Side-chain preferences at a nanobody interface with an EthD domain-containing protein

The starting design is a nanobody modelled with all three complementarity-determining regions (CDRs) against a helical surface and adjoining loop of its target, an EthD domain-containing protein from Pseudomonadota. All structures and mutational effects described here come from computation, not from experiment.

Target sequence: MLKMTMLVRRLPSLDHDEFDRYWREAHGPLVTRLALPLRIRRYVQTTVDAGDPVQDALRQARGTLAVDFDGLGELWWDSLDDYRAVRSTPEGLAAVAEVTADERRFVDLSRSCLWFGIERPMIG

Starting nanobody: QVQLVESGGGLVQAEGSLRLSCLVSGDTSGAIIMGWYRQAPGKQREFVARIFWDGLTDYADSVRGRFTISKDNSKKTLYLQMGSLQPEDTAVYYCRLVSSGSYWGQGTQVTVSS

Structure prediction before any mutation:
């Protein structure tokens, strides 16, 4: 399967609660409603759990950087060909336009990044 | 572009009431949050109340139960009904709208005398 991961940073005008609520309650349902014309097989939103003392202790013990982003969006397609096929129908093009327009309402694209990845299942 | 114009501020005695209005003009089709903030002299601007696209409201603890935010989409107006006003509510009150960016009004002065 093809996976796209997006590291998300919120618009500077939003606080974290405003961003999280829009992502969960507005953008998530929009993507879900459009999953068929977008050919999306799976969609997962992962937020940063800021205040977990176990997580803080782990970061300190491992010497890693503090998290400075707001979350990850992950999407799956059957293949790159399926991803490309979305753009060969009017319904698919309209769905892409609608989702990308909505994304600009809460995501700072200039400080976010995305990539395609190949999963290597090691456990599960 | 979006413009926000506040009105309804003024001088009121403690325990009194005021209703602030914020008239919104321009293209609001992308708006996701509207709200009220305030700034007292020598202090930073602070959150007062907000209303989300789906009608959910949220309030600062200091005003919860005393203030009510509402909107009238047909009049393109956001309201803040302020009750049980106290001298510490004295501030310039600003209307905010969030769409692809953040828009602010010019502010309206509220002064609560003891």

Numbering runs sequentially along each chain, without an antibody scheme, and residues belong to the binder unless assigned to the target. In CDR1, Ile32 rests against target Tyr22 and Arg105, and Ile33 against target Glu18. In CDR2, Arg50 forms salt bridges with target Asp15 and Glu18, while Phe52, Trp53, Asp54 and Leu56 gather around target Arg21. CDR3 reaches the target loop at Ser13 and Leu14, and its Arg96 also pairs with target Glu18. Each variant is made from, and compared with, the best design so far, called the parent sequence.

1. With I32V and F52L together, predicted binding is much weaker. The mutations shrink the side chains that meet target Tyr22 and Arg105 (Ile32) and target Arg21 (Phe52). Lost packing is a plausible cause, but the variant cannot be placed reliably, and neither mutation can be blamed alone.

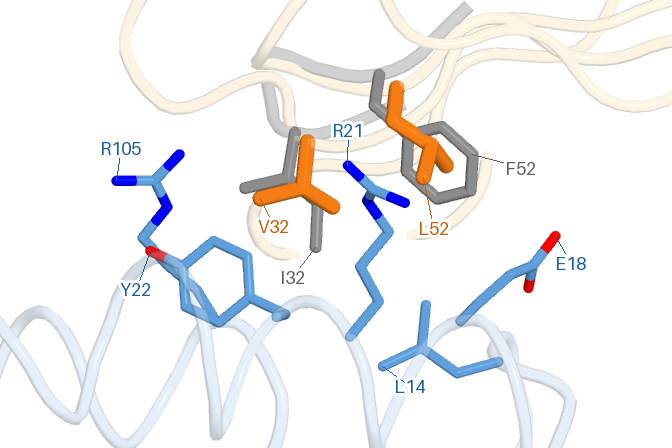
I32V and F52L near target Leu14, Glu18, Arg21, Tyr22 and Arg105, with old side chains gray, new ones orange and target residues blue. The close-ups each come from a single predicted structure, whose polar contacts are dashed; the text follows the consensus of the predictions, so the two can differ.

2. G30F, in CDR1, leaves predicted affinity about the same. Phenylalanine lies against target Arg105, which glycine only grazes, and Ile32 gains contact with target Leu14. The added contact brings no evident benefit, and Gly30 stays.

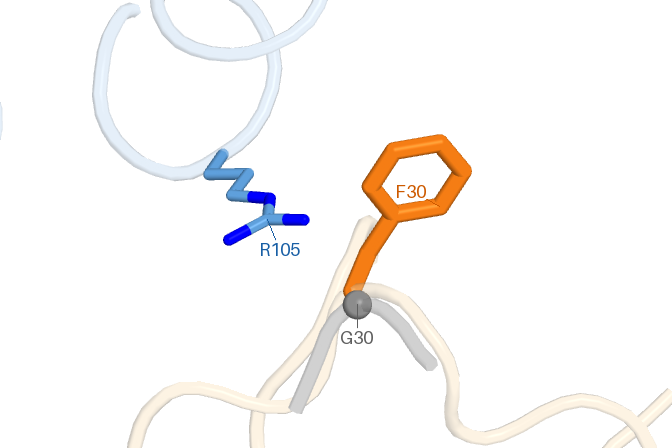
G30F beside target Arg105.

3. The CDR3 mutation R96L is expected to hurt. Leucine can supply neither the arginine's salt bridge to target Glu18 nor its hydrogen bond to the backbone of target Ser13. This probably explains the loss, although the variant's position on the target is uncertain.

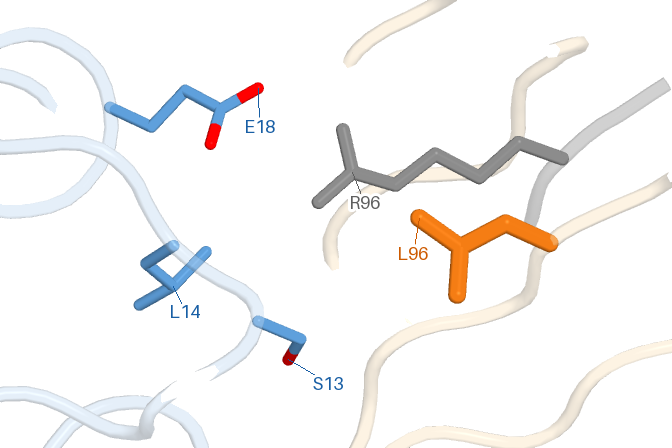
R96L with target Ser13, Leu14 and Glu18.

4. Predicted affinity increases with I33V, which enters the parent sequence. This CDR1 side chain leans on target Glu18 before and after, so the contacts do not explain the gain. The smaller valine may fit more easily beside the glutamate's salt bridges.

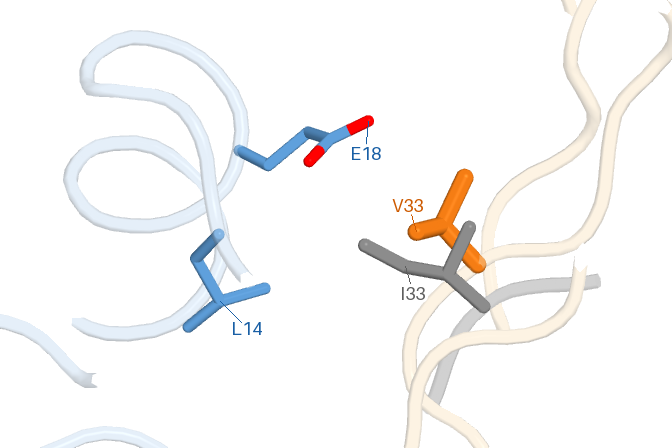
I33V with target Leu14 and Glu18.

5. S102L makes the modelled interaction much stronger and is carried forward. Both residues sit against target Ser13 from CDR3. The larger, nonpolar leucine may cover this part of the target loop more fully, although it gains no new partner.

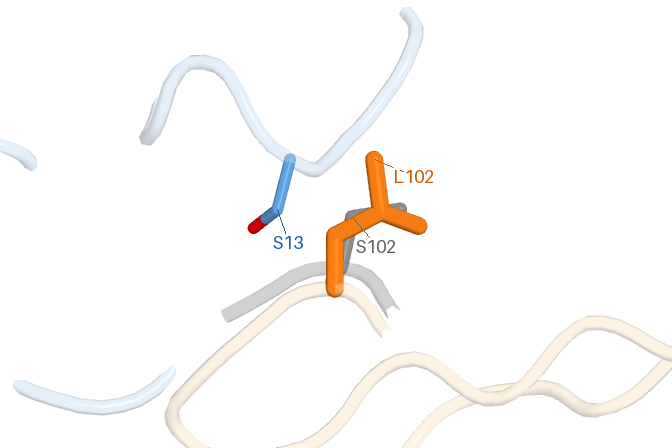
S102L beside target Ser13.

6. On the parent sequence carrying Val33 and Leu102, G30F has an essentially neutral predicted effect and is not kept. A backbone hydrogen bond from Gly30 to target Arg105 gives way to packing against target Tyr22 and Arg105, apparently an even exchange.

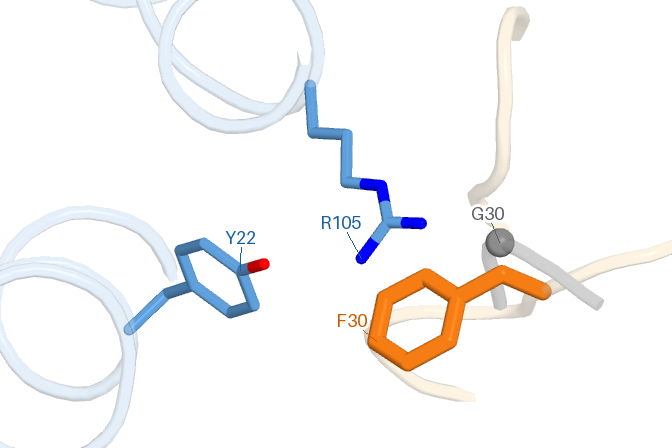
G30F with target Tyr22 and Arg105.

7. For G101R, in CDR3, the predicted effect is negative. Arginine, like glycine, makes only glancing contact with target Ser13, so the contacts offer no explanation. The loop may benefit from glycine's backbone freedom.

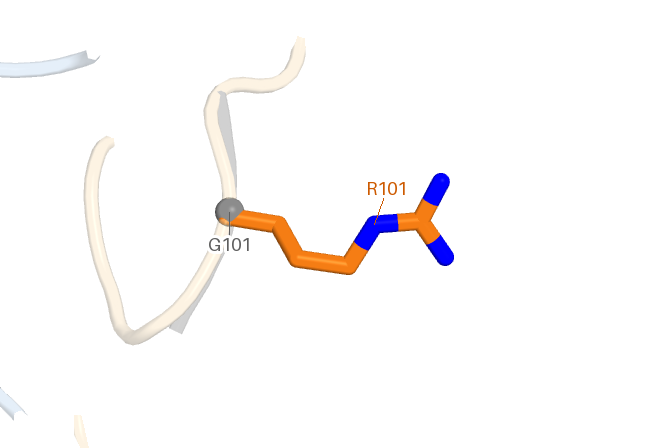
G101R, with no target residue near enough to be drawn.

8. R96K decreases predicted affinity. Lysine retains the hydrogen bond to the target Ser13 backbone and the salt bridge to target Glu18, and Arg50 even gains a salt bridge to target Asp17. Charge alone thus seems insufficient, and arginine's broad guanidinium group may serve both partners with better geometry.

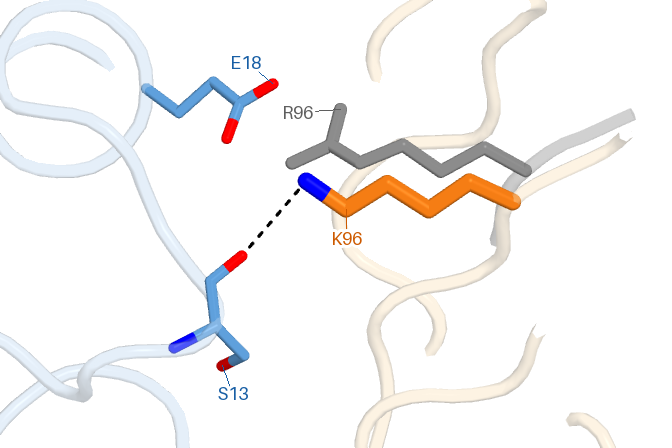
R96K with target Ser13 and Glu18.

9. With R96Y, the modelled interaction gets much weaker. The nanobody adopts a different pose, in which Tyr96 meets target Pro90 in place of the arginine's links to target Ser13 and Glu18. This suggests that Arg96 helps set the binder's orientation.

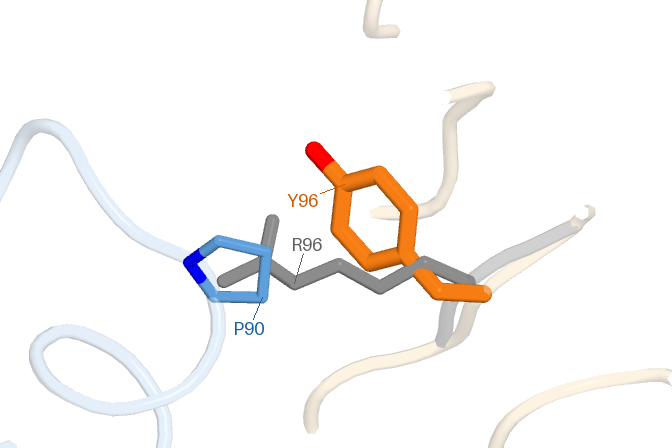
R96Y near target Pro90, with the old binder laid onto the new pose.

10. The pair A31V and L56E is expected to help, and both join the parent sequence. Position 31 in CDR1 still only brushes target Arg105, and position 56 in CDR2 still rests on target Arg21. Glutamate may complement that arginine's charge, but no salt bridge appears between them, and the two contributions cannot be separated.

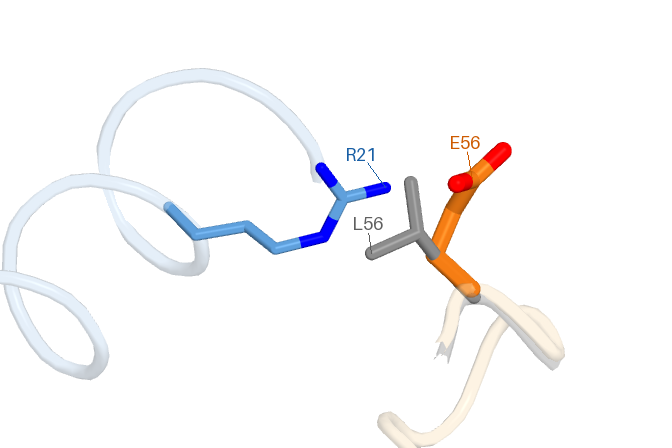
L56E beside target Arg21.

11. Predicted binding is weaker with V98H. Histidine keeps this CDR3 position's contacts with target Ser13 and Leu14, reaches target Leu11 and forms a hydrogen bond to target Ser13. These additions may not repay the cost of fitting a larger, more polar group against the loop.

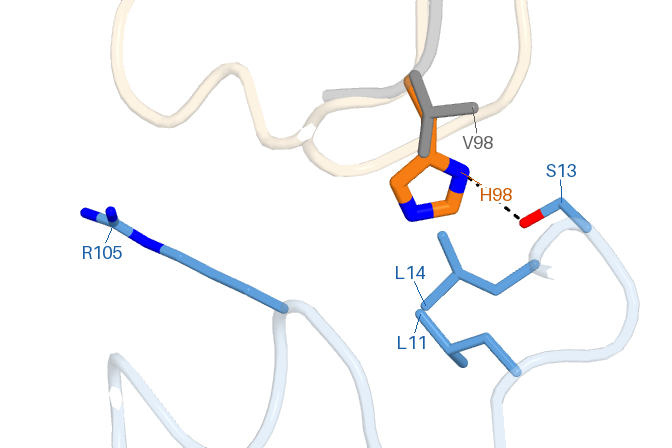
V98H with target Leu11, Ser13, Leu14 and Arg105.

12. G30F, now next to Val31, produces no appreciable change in predicted binding. Side-chain contact with target Arg105 replaces the backbone hydrogen bond to that residue, and the parent sequence keeps its glycine.

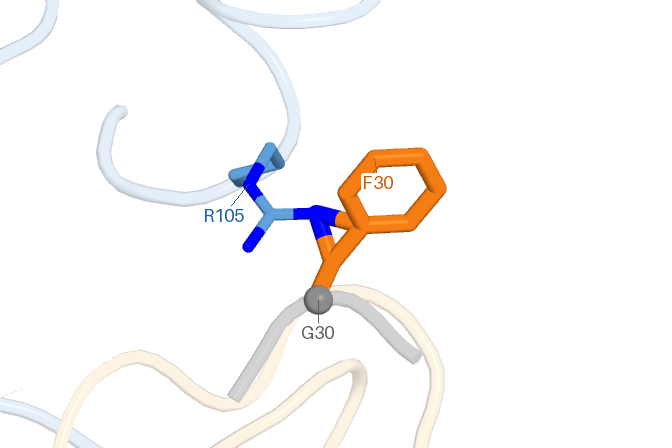
G30F next to target Arg105.

13. V33F has a strongly negative predicted effect. Valine fits against target Glu18, whereas the phenylalanine variant has no dependable binding geometry. Together with the gain from I33V, this suggests that room here is limited.

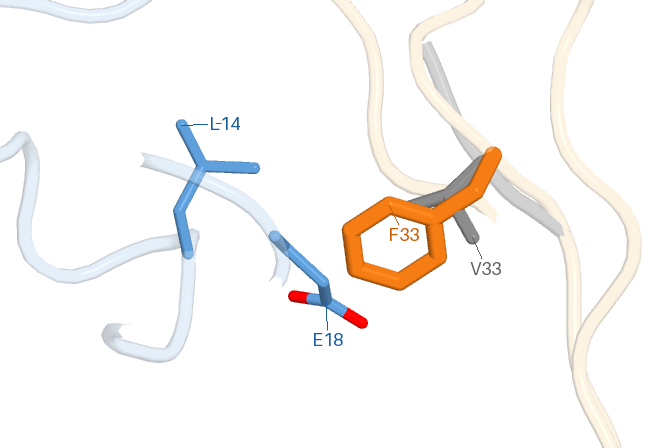
V33F near target Leu14 and Glu18, with the variant laid onto the earlier design's pose.

14. Predicted affinity decreases sharply with I32R. Arginine still meets target Tyr22 and Arg105 and forms a hydrogen bond to the latter's backbone, but it brings two positive charges close together. Contact with target Leu14 disappears, as does the Gly30 hydrogen bond. Repulsion and lost nonpolar packing probably both contribute.

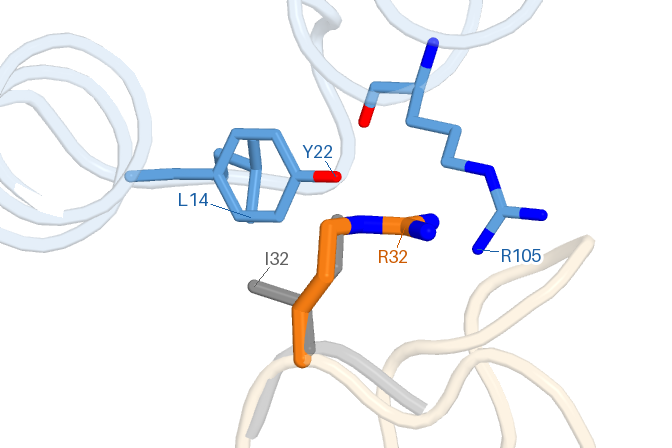
I32R with target Leu14, Tyr22 and Arg105.

15. Combining G30F with L102N weakens the modelled interaction. Phe30 again trades the hydrogen bond to target Arg105 for packing, while Asn102 remains against target Ser13. Since G30F alone is neutral on this parent sequence, replacing leucine with a polar side chain is the likelier cause.

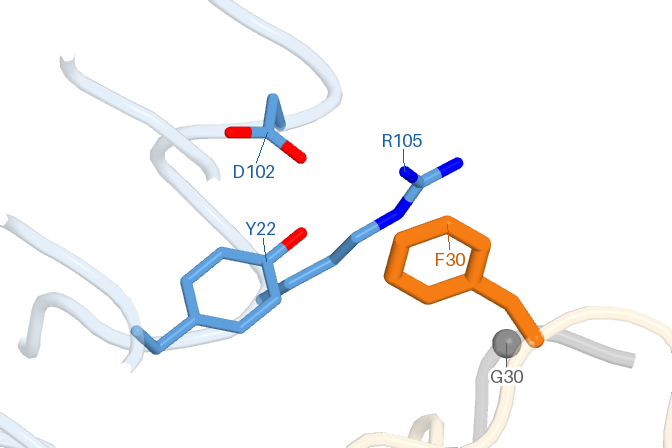
G30F with target Tyr22, Asp102 and Arg105.

16. With V31I, predicted affinity is essentially unchanged, and Val31 stays. Either side chain only skims target Arg105, so the extra carbon probably has little to engage.

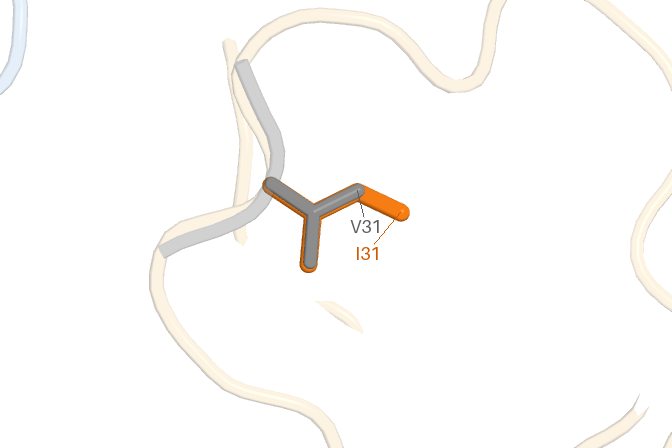
V31I, with no target residue close enough to be shown.

17. R50Q is expected to hurt considerably. Neutral glutamine cannot reproduce the salt bridges from CDR2 to target Asp15 and Glu18, and no reliable complex emerges. The acidic patch appears to need a positive partner here.

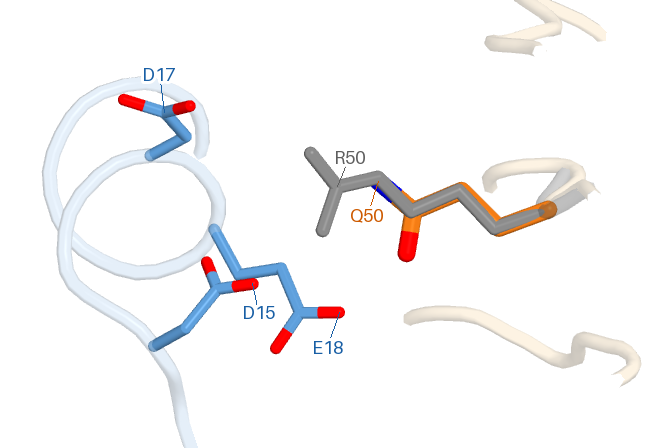
R50Q near target Asp15, Asp17 and Glu18, with the variant laid onto the earlier design's pose.

18. V98I makes predicted binding much weaker. Isoleucine stays against target Ser13, but both it and Ile32 lose contact with target Leu14. As with histidine, extra bulk may disturb the fit against the target loop, although size alone does not explain why isoleucine costs more.

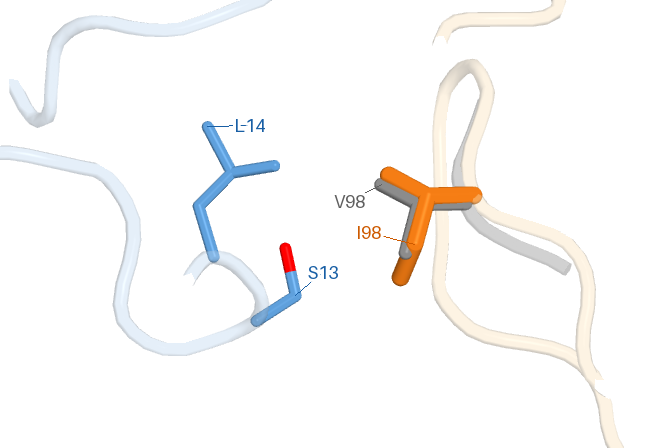
V98I with target Ser13 and Leu14.

The best design overall is variant 10, which carries A31V, I33V, L56E and S102L. Its interface is modelled with confidence, and its predicted binding is much stronger than that of the starting design.

Final nanobody: QVQLVESGGGLVQAEGSLRLSCLVSGDTSGVIVMGWYRQAPGKQREFVARIFWDGETDYADSVRGRFTISKDNSKKTLYLQMGSLQPEDTAVYYCRLVSSGLYWGQGTQVTVSS

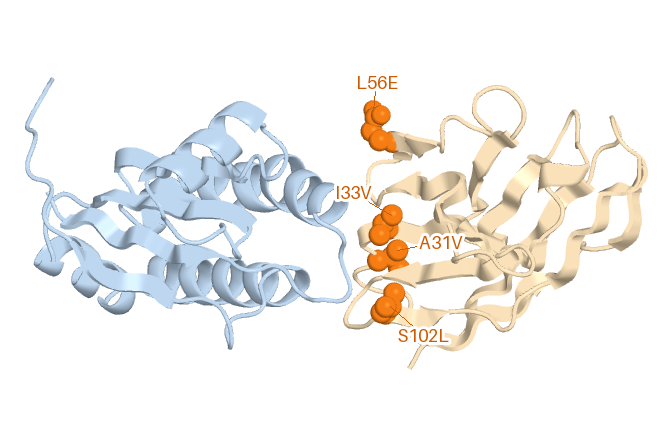
The whole final complex, with the target pale blue, the binder pale orange and side chains that differ from the start as orange spheres.

The predictions favor a binder that meets the target's acidic patch with two arginines: Arg50 for target Asp15 and Glu18, and Arg96 for target Glu18 and the target Ser13 backbone. Around them, they favor nonpolar side chains of closely matched size. Ile32 spans target Leu14, Tyr22 and Arg105, Val33 fits against target Glu18, and Val98 and Leu102 cover the target loop. In CDR2, aromatic Phe52 and Trp53 and acidic Asp54 and Glu56 surround target Arg21, with Trp53 extending along the helix to target Tyr22, Glu25 and Ala26, although no variant isolates their individual contributions.

The predictions argue against replacing either arginine, even with lysine at 96, and against extra bulk at 33 or 98, arginine at 32 or 101, and a small polar residue at 102. Phenylalanine at 30 and isoleucine at 31 are tolerated but offer no predicted gain.